# An antibody Fv against a Streptomyces ANTAR domain protein

A histidine stands out from the last helix of this target, an ANTAR domain-containing protein from Streptomyces, amid leucines, arginines and lysines. The binder is an antibody Fv. Every structure and binding effect described here is a computational prediction, not a measurement.

Target: MRAGEVAWGDDLLDPAVVELRAEIARLRRGLSDRAVIDQALGMMMALVPCPHEQAGDLLMDVARRCGLSRREVAVALVATSEGSPFPEHLDHALRGALRRLHKAEGKS

Starting design: VH: QVQLQQSGAELVRPGTSVKISCKASGYTFMFSLIGWVKQRPGHGLEWIGDILLFSGSTNYNEKFKGKATLTADTSSSTAYMQLSSLTSEDSAVYFCATGALFPDYWGQGTTLTVSS VL: DIQMTQSSSSFSVSLGDRTTITCKASEDIKGNVAWFQQKPGNAPRLLISGAKNLQTGVPSRFSGSGSGKDYTLSITSLQTEDVATYYCQQTQSARDTFGGGTKLEIK

Predicted complex (target, then binder):
């Protein structure tokens, strides 16, 4: 348990290591965000159902209406597959987004 | 293909309640809005409300609040509309439909007759 | 609520003729209108969404137009299968309202 138990001075002394670790964390966060967004897109593609482009539009519509990131909406959507309730304000936005999706489908 | 099958015709007395079902097949029911529409001769089509099956949330025409109650059972892919305190003005054909504001799929209709 | 008015309850039209059905909203609905066809004993069928967008499988003799409060459904070269009642529906508000319907009959 040497690496995780006590803050050791080698992290404090090397600015290049600190910078690389910050960059790795940013990259890992970006990959994690993409994974959950892809899961939510897959849910929408299967459960609406709709093509990938329309699933992206739907996710973005909900996010914009709620003042949230796509990741935050995606997390809430994916959590419902594990039994978590869907927040009321997201549900209201999803209802509106589904209605708008059908209007856009009719334009093509 | 998507099909919406509604329960059969109802003949009921005033003051009672009725529950009409709408069973979906060939469709992922979870993220659908199921809407309900009333049709009487001389009155055309009236939107009653809709339900988002994913969450059970509902949206009602104000005219039908207190009259209609929308519910759903996602395990059976069935939406329900209960009409209460029935009067002769509730005699109509009732449709369920999917596809949100522009429903592409409609049930066959359920005729309700309220008679003394 | 937005009221939708179809001024004619019925028309008698000859086969092959052009006809138009009008629908007026009580306020600007910005093209958020749908048109439905209904034959006796059947559920309504969506023909046009967004005032102008013809649905898949609907014959090209049907078209929609209009803006603001005033919208039309046009049928060119009327055929026997077009004998039906036609409804407009506004979709501007969450409280979807329908027009009273216009029945087409053959002369």
């Amino acid at each position: 348990m040497r690496a995780g138990e006590v803050a050791w001075g080698d992290d404090l002394l090397d600015p290049a290591v600190v910078e690389l670790r910050a960059e790795i964390a940013r990259l890992r966060r970006g990959l994690s965000d993409r994974a959950v967004i892809d899961q939510a897109l897959g849910m929408m593609m299967a459960l609406v159902p709709c093509p990938h482009e329309q699933a992206g539009d739907l996710l973005m519509d909900v996010a914009r209406r709620c003042g949230l990131s796509r990741r935050e909406v995606a997390v809430a959507l994916v959590a419902t597959s594990e039994g978590s309730p869907f927040p009321e304000h997201l549900d209201h936005a999803l209802r509106g987004a589904l209605r708008r999706l059908h209007k856009a489908e009719g334009k093509s | 293909q998507v099909q919406l099958q509604q329960s059969g015709a109802e003949l009921v007395r005033p003051g009672t309640s009725v529950k009409i079902s709408c069973k979906a097949s060939g469709y992922t029911f979870m993220f659908s809005l199921i809407g309900w529409v009333k049709q009487r001769p001389g009155h055309g089509l009236e939107w009653i409300g809709d339900i988002l099956l994913f969450s059970g949330s509902t949206n009602y025409n104000e005219k039908f609040k207190g009259k209609a109650t929308l519910t759903a059972d996602t395990s059976s892919s069935t939406a329900y509309m209960q009409l209460s305190s029935l009067t002769s003005e509730d005699s109509a054909v009732y449709f369920c439909a999917t596809g949100a504001l522009f429903p592409d799929y409609w049930g066959q209709g359920t005729t309700l007759t309220v008679s003394s | 609520d937005i009221q939708m008015t179809q001024s004619s309850s019925s028309f008698s039209v000859s086969l092959g003729d052009r006809t138009t059905i009008t629908c007026k909203a009580s306020e600007d609905i910005k093209g958020n209108v749908a048109w439905f066809q209904q034959k006796p004993g059947n559920a309504p069928r969506l023909l046009i969404s967004g005032a102008k967008n013809l649905q898949t499988g609907v014959p090209s003799r049907f078209s929609g137009s209009g803006s603001g409060k005033d919208y039309t459904l046009s049928i060119t070269s009327l055929q026997t299968e077009d004998v039906a009642t036609y409804y407009c529906q506004q979709t501007q508000s969450a409280r979807d309202t329908f027009g009273g319907g216009t029945k087409l009959e053959i002369k």

Binder residues are marked HC (heavy chain) or LC (light chain); unmarked residues are the target's. Numbering is sequential along each chain. Each round alters the template, the best design so far.

## The heavy-chain loops

Round 1. Would HC T28I, S32L and F54W leave the binder binding any differently from the template?

Result: Yes, more weakly, by prediction, so the template stays. HC Thr28 lies against Leu47, HC Ser32 grazes Val48, and HC Phe54 nestles among Thr80, Phe86 and Leu94. The larger replacements may crowd these sites, but the variant cannot be placed reliably.

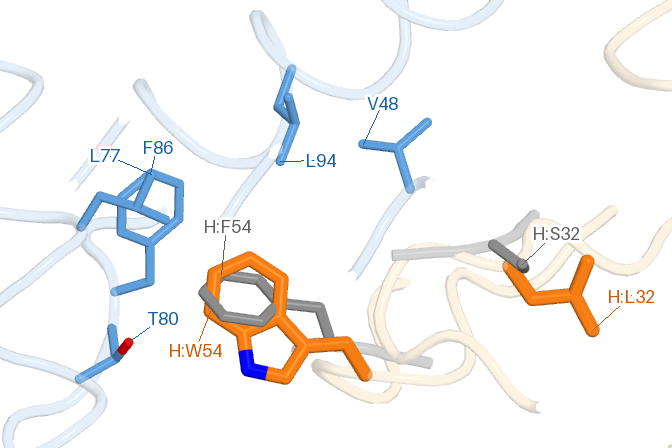
HC F54W and S32L beside Val48, Thr80, Phe86 and Leu94, with old side chains gray, new ones orange and target residues blue. Dashes in these pictures mark polar contacts in a single prediction; the text goes by what most predictions agree on, which may be fewer bonds.

Round 2. Is binding impaired by HC A100H?

Result: Not at all; predicted binding is greatly enhanced, making this the template. In CDR-H3, HC Ala100 only brushes Leu98 and His102, whereas histidine rests against Leu98. Its ring probably fills space that a methyl group leaves empty, outweighing lost light-chain contacts with Lys103 and Gly106.

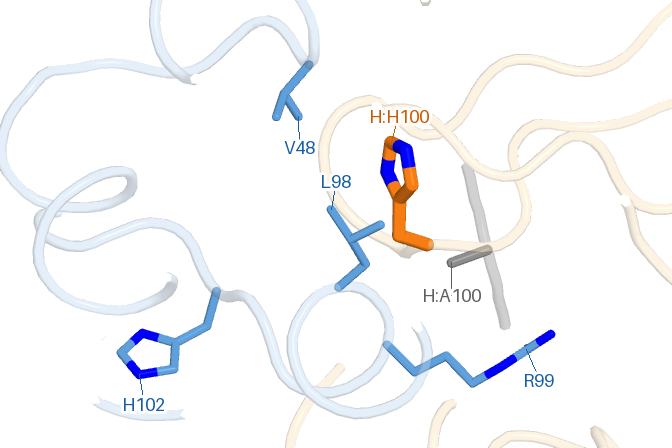
HC A100H with Leu98, Arg99 and His102.

Round 3. Before HC F29W and S57P go on the order sheet, do they hurt binding?

Result: Yes, predicted binding suffers badly, and both are dropped. In the template, HC Phe29 touches Pro49 and HC Ser57 hydrogen-bonds to Asp91 and Arg95. Proline lacks serine's hydroxyl and backbone NH, a plausible cost, though no dependable pose emerges and the tryptophan may share the blame.

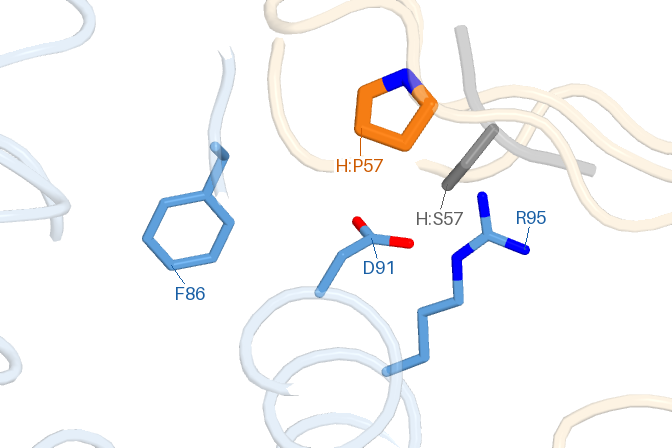
HC S57P with Asp91 and Arg95.

Round 4. Would HC F31W with LC N32D and N53I alter binding?

Result: Yes, it is predicted to weaken, so the template stands. HC Trp31 keeps phenylalanine's contacts with Met43, Met44, Leu47, Val48 and Leu77. LC Asp32 skims Arg100 as asparagine does, and LC Ile53 gains only glancing contacts. HC Phe54 loses Leu94, but the contacts single out no cause.

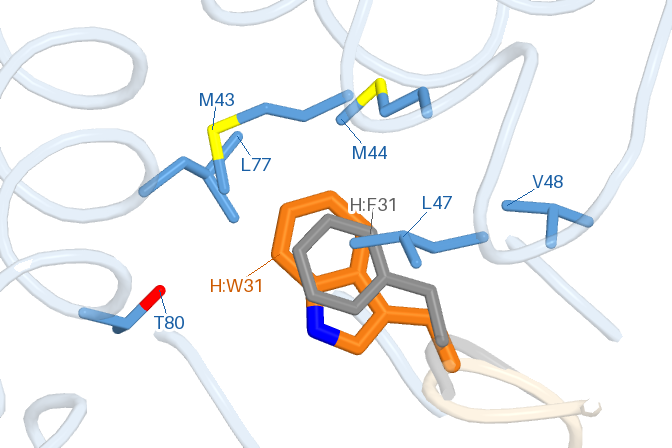
HC F31W with Met43, Met44, Leu47, Val48 and Leu77.

Round 5. Is binding impaired by HC S57N and G99S?

Result: Yes, severely in the prediction, and neither is kept. HC Gly99 lies just within reach of Arg99, and the variant has no trustworthy pose. Both replacements of HC Ser57 accompany large losses, suggesting that its small hydroxyl suits Asp91 and Arg95, although neither is tested alone.

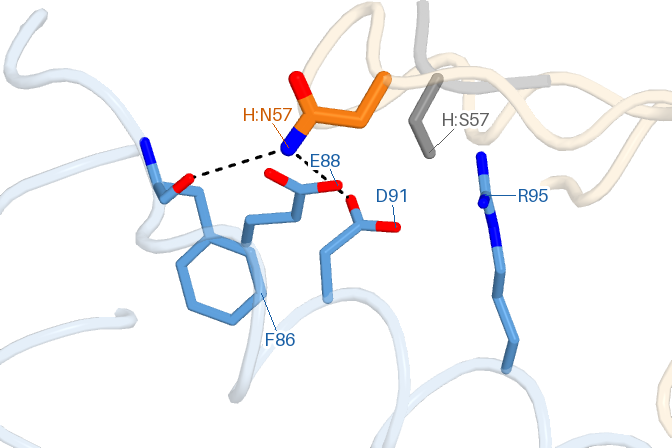
HC S57N with Asp91 and Arg95.

## CDR-L2 and CDR-H2

Round 6. Before LC G50Y is ordered, does it hurt binding?

Result: Yes, modelled binding suffers, so glycine stays. LC Gly50 makes no lasting contact, while tyrosine lies against His102 and Gly106 and hydrogen-bonds to the His102 backbone. However, the binder shifts: HC Leu33 loses Arg95 and Arg99, and HC Phe31 loses Met43. Accommodating the ring apparently costs more than it earns.

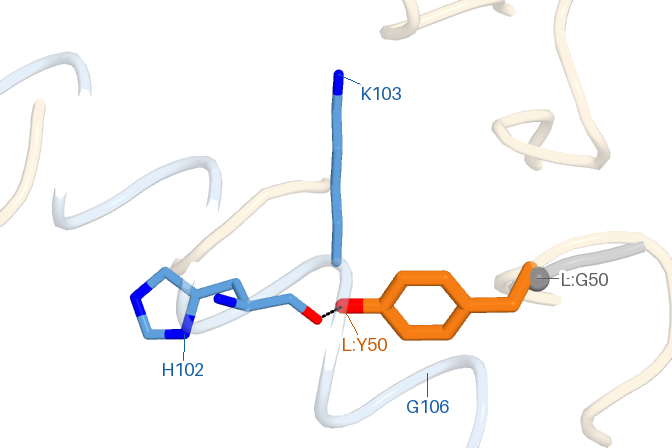
LC G50Y with His102 and Gly106, the old binder laid onto the new pose.

Round 7. Would HC S32Q and L52F make any difference to binding?

Result: Yes, it is predicted to strengthen, and both enter the template. HC Gln32 preserves serine's hydrogen bond to the Val48 backbone. HC Leu52 touches only Arg95, whereas phenylalanine spreads across Asp91, Leu94, Arg95 and Leu98. Broader coverage of this helix is the likelier explanation, though the changes are not separated.

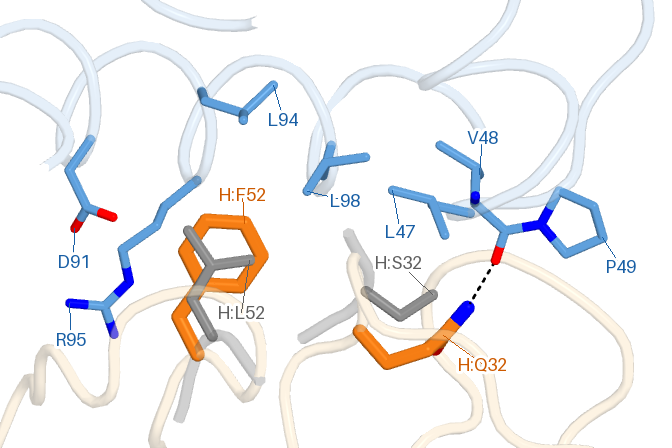
HC L52F and S32Q with Val48, Asp91, Leu94, Arg95 and Leu98.

Round 8. Is binding impaired by HC F52Y and F54E?

Result: Yes, predicted binding is heavily impaired, and both phenylalanines remain. Tyrosine adds a hydroxyl to the ring lying over Leu94 and Leu98, and glutamate puts a charge where HC Phe54 meets Thr80 and Phe86. Burying polar groups there is probably costly, but the variant's position is too uncertain to tell.

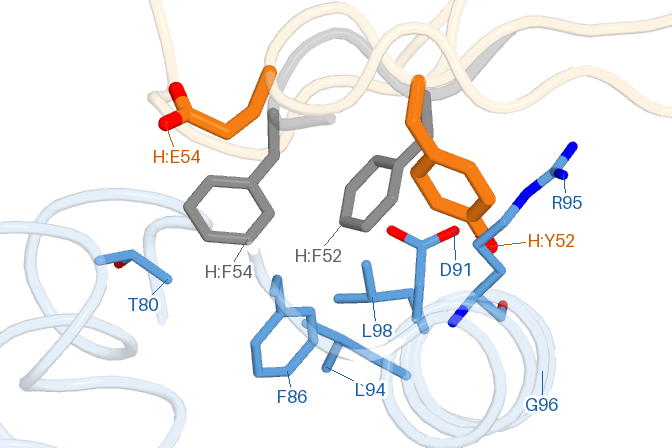
HC F52Y and F54E with Thr80, Phe86, Leu94 and Leu98, the variant laid onto the earlier pose.

## Around Arg99 and His102

Round 9. Before HC L101A with LC N32S and T91F goes on the order sheet, does the set hurt binding?

Result: No, it is predicted to help, and all three are carried forward. HC Ala101 keeps leucine's contact with His102 and adds Arg99. LC Phe91 reaches His102, where threonine has no stable contact, and LC Ser32 grazes Lys103 as asparagine does. Trimming one side chain while enlarging another may improve the fit around His102. HC His100 also gains a hydrogen bond to the Val48 backbone.

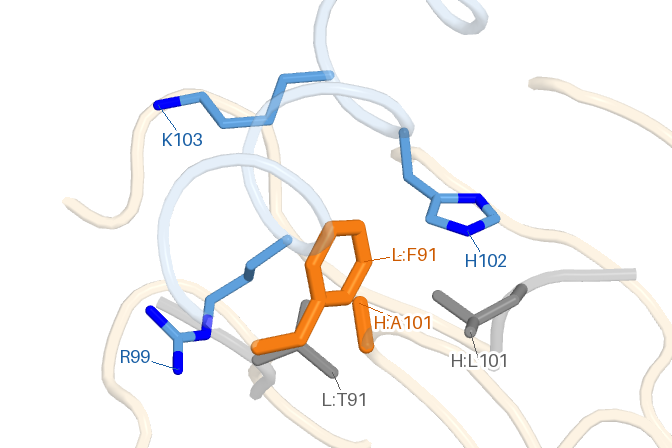
HC L101A and LC T91F with Arg99, His102 and Lys103, the old binder laid onto the new pose.

Round 10. Would LC A94D leave the binder binding any differently?

Result: No, essentially no differently in the prediction, so alanine stays. LC Ala94 brushes Arg99, and aspartate merely brushes His92 and Arg99. Neighboring CDR-L3 residues gain backbone hydrogen bonds with Arg99, but no salt bridge forms, which may explain why the charge buys nothing.

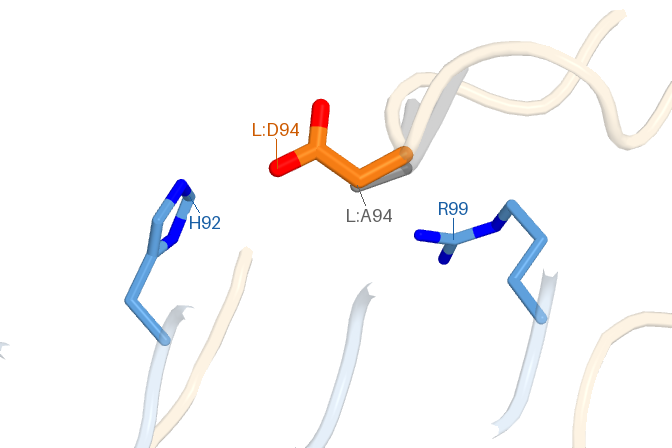
LC A94D with His92 and Arg99.

Round 11. Is binding impaired by HC F29W and F31V?

Result: Yes, the computed loss is large, and the pair is discarded. HC Phe29 covers Leu47, Val48 and Pro49, while tryptophan hardly reaches Leu47. HC Val31 retains Leu47 and Val48 but loses Met44 and Leu94. CDR-H1 thus covers less hydrophobic surface, a likely cause, and HC F29W again accompanies a steep drop.

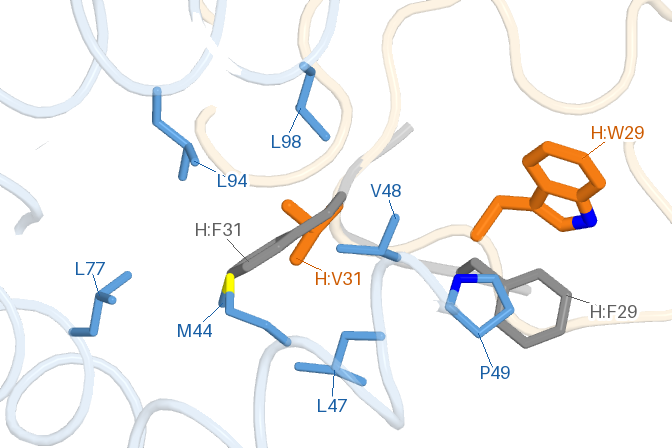
HC F31V and F29W with Met44, Leu47, Val48, Pro49 and Leu94.

Round 12. Before HC F102Y and LC N53S are ordered, do they hurt binding?

Result: No, they are predicted to be essentially neutral, and the template is unchanged. HC Tyr102 keeps phenylalanine's contact with His102 and adds a hydrogen bond, which may only replace one to water. LC Ser53 gives up asparagine's faint touch on Glu105.

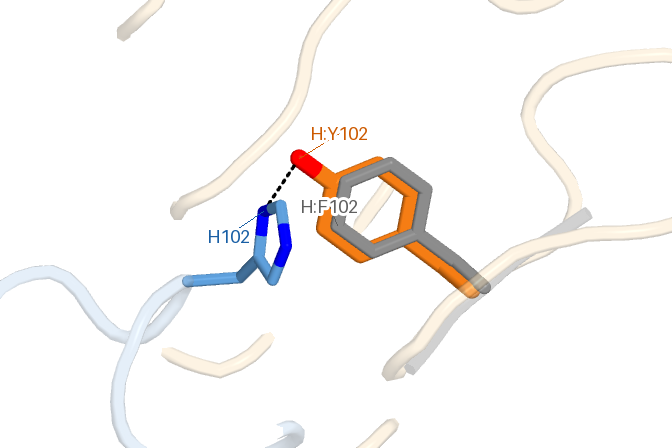
HC F102Y with His102.

## CDR-H1 and the CDR3 loops

Round 13. Would HC F31R and LC D96L alter binding?

Result: Yes, it is predicted to be stronger, and both join the template. HC Arg31 gives up phenylalanine's contacts with Met44, Leu47 and Leu94, keeps Val48, hydrogen-bonds to the Pro49 backbone and forms a salt bridge with Glu105. The binder shifts, and HC Met30 takes over Met44. The loop seems to gain polar partners while still covering the hydrophobic patch. LC position 96 has no persistent target contact either way, but could contribute indirectly.

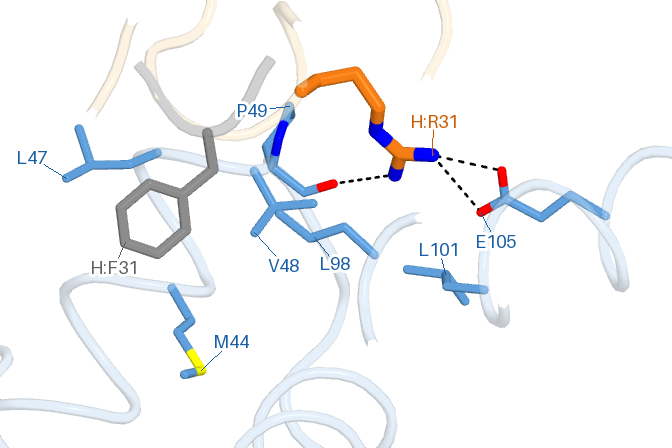
HC F31R with Met44, Leu47, Val48, Pro49 and Glu105.

Round 14. Is binding impaired by HC M30L and P103T?

Result: Yes, sharply in the model, so neither is adopted. HC Met30 lies against Met44, Leu47 and Val48 and shares a backbone hydrogen bond with Leu47; leucine only skims the area. HC Thr103 reaches His102, unlike proline, but the pose moves and the Glu105 salt bridge breaks. Branched leucine may fit poorly, or proline may be needed to shape CDR-H3.

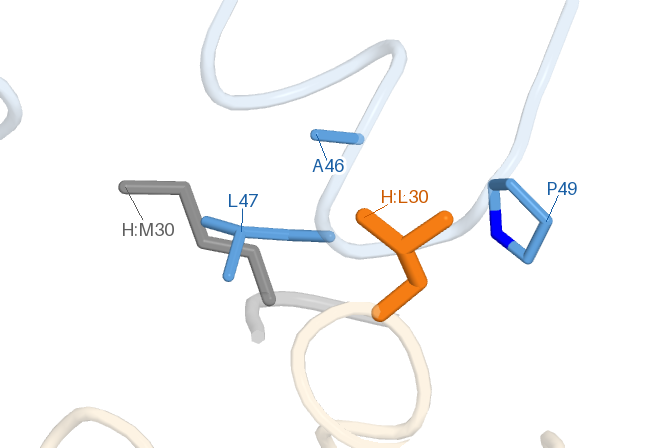
HC M30L with Leu47 and Pro49, the old binder laid onto the new pose.

Round 15. Before HC P103T and LC A94D go on the order sheet, do they hurt binding?

Result: Yes, predicted binding suffers greatly, and the template holds. LC Ala94 now rests on Arg99, which aspartate only grazes. Neither residue at HC position 103 holds the target, yet the binder shifts and CDR-H1 loses its backbone hydrogen bonds with Leu47. Suspicion falls on HC P103T, shared with round 14, although LC A94D's earlier neutrality comes from a different template.

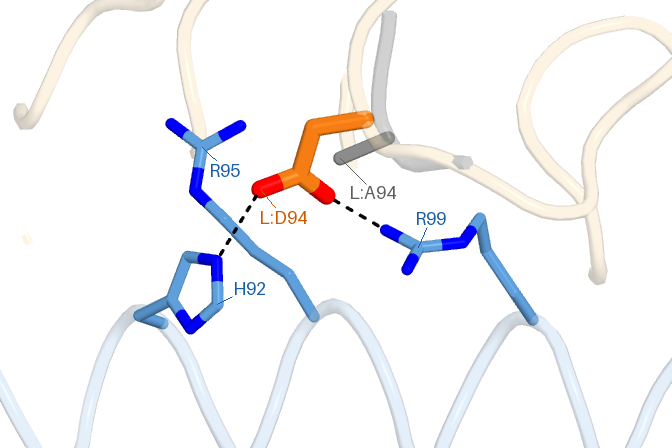
LC A94D with His92 and Arg99, the old binder laid onto the new pose.

Round 16. Would HC H100R and LC F91W make any difference to binding?

Result: Yes, it is predicted to be much weaker, and both are rejected. HC Arg100 abandons histidine's contacts with Leu98, Arg99 and His102 for a salt bridge with Glu105, which HC Arg31 loses. LC Trp91 touches Arg99, His102 and Lys103 but lacks phenylalanine's backbone hydrogen bond with Arg99. The arginines probably compete for one partner, while histidine's packing goes unreplaced.

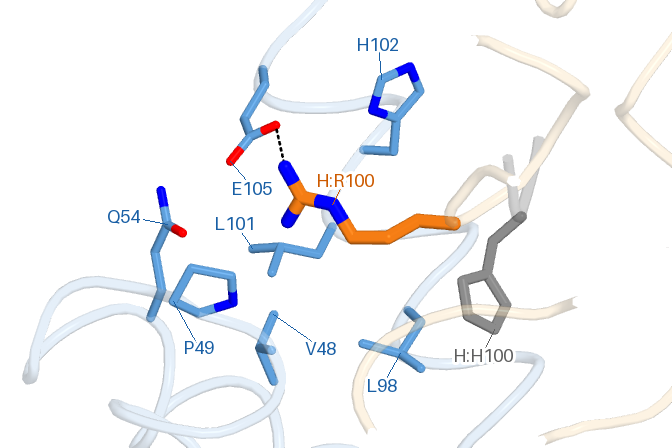
HC H100R with Leu98, His102 and Glu105.

## What this target wants

The best design comes from round 13 and carries HC F31R, S32Q, L52F, A100H and L101A with LC N32S, T91F and D96L. Its modelled interface is confident, and it is predicted to bind far better than the start.

Final design: VH: QVQLQQSGAELVRPGTSVKISCKASGYTFMRQLIGWVKQRPGHGLEWIGDIFLFSGSTNYNEKFKGKATLTADTSSSTAYMQLSSLTSEDSAVYFCATGHAFPDYWGQGTTLTVSS VL: DIQMTQSSSSFSVSLGDRTTITCKASEDIKGSVAWFQQKPGNAPRLLISGAKNLQTGVPSRFSGSGSGKDYTLSITSLQTEDVATYYCQQFQSARLTFGGGTKLEIK

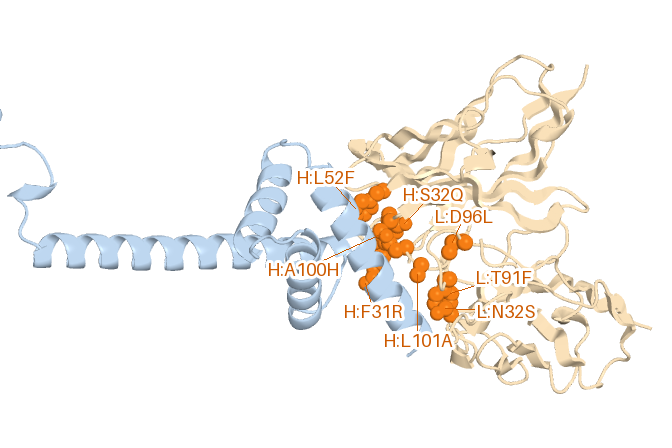
The final complex, target pale blue and binder pale orange, with side chains that differ from the start as orange spheres.

The predictions favor hydrophobic cover in the middle of the site: HC Met30 over Met44, Leu47 and Val48, HC Phe52 over Leu94 and Leu98, and HC Phe54 against Leu77, Thr80 and Phe86. HC His100 on Leu98 is the one gain traced to a single change. Small HC Ala101 and aromatic HC Phe102 meet His102, with LC Phe91 against Lys103.

Around that core, they favor matched polar partners: HC Ser55 and Ser57 for Asp91, HC Asp50 for Arg95, HC Arg31 for Glu105, and light-chain hydrogen bonds to Arg99, Lys103, Gly106 and Lys107.

They disfavor tyrosine at LC position 50. Less certainly, since these changes come in groups, they disfavor tryptophan at HC position 29, arginine at HC position 100, and replacing HC Phe54, Ser57 or Pro103. A new contact seems worthwhile only when it does not cost more elsewhere in the interface.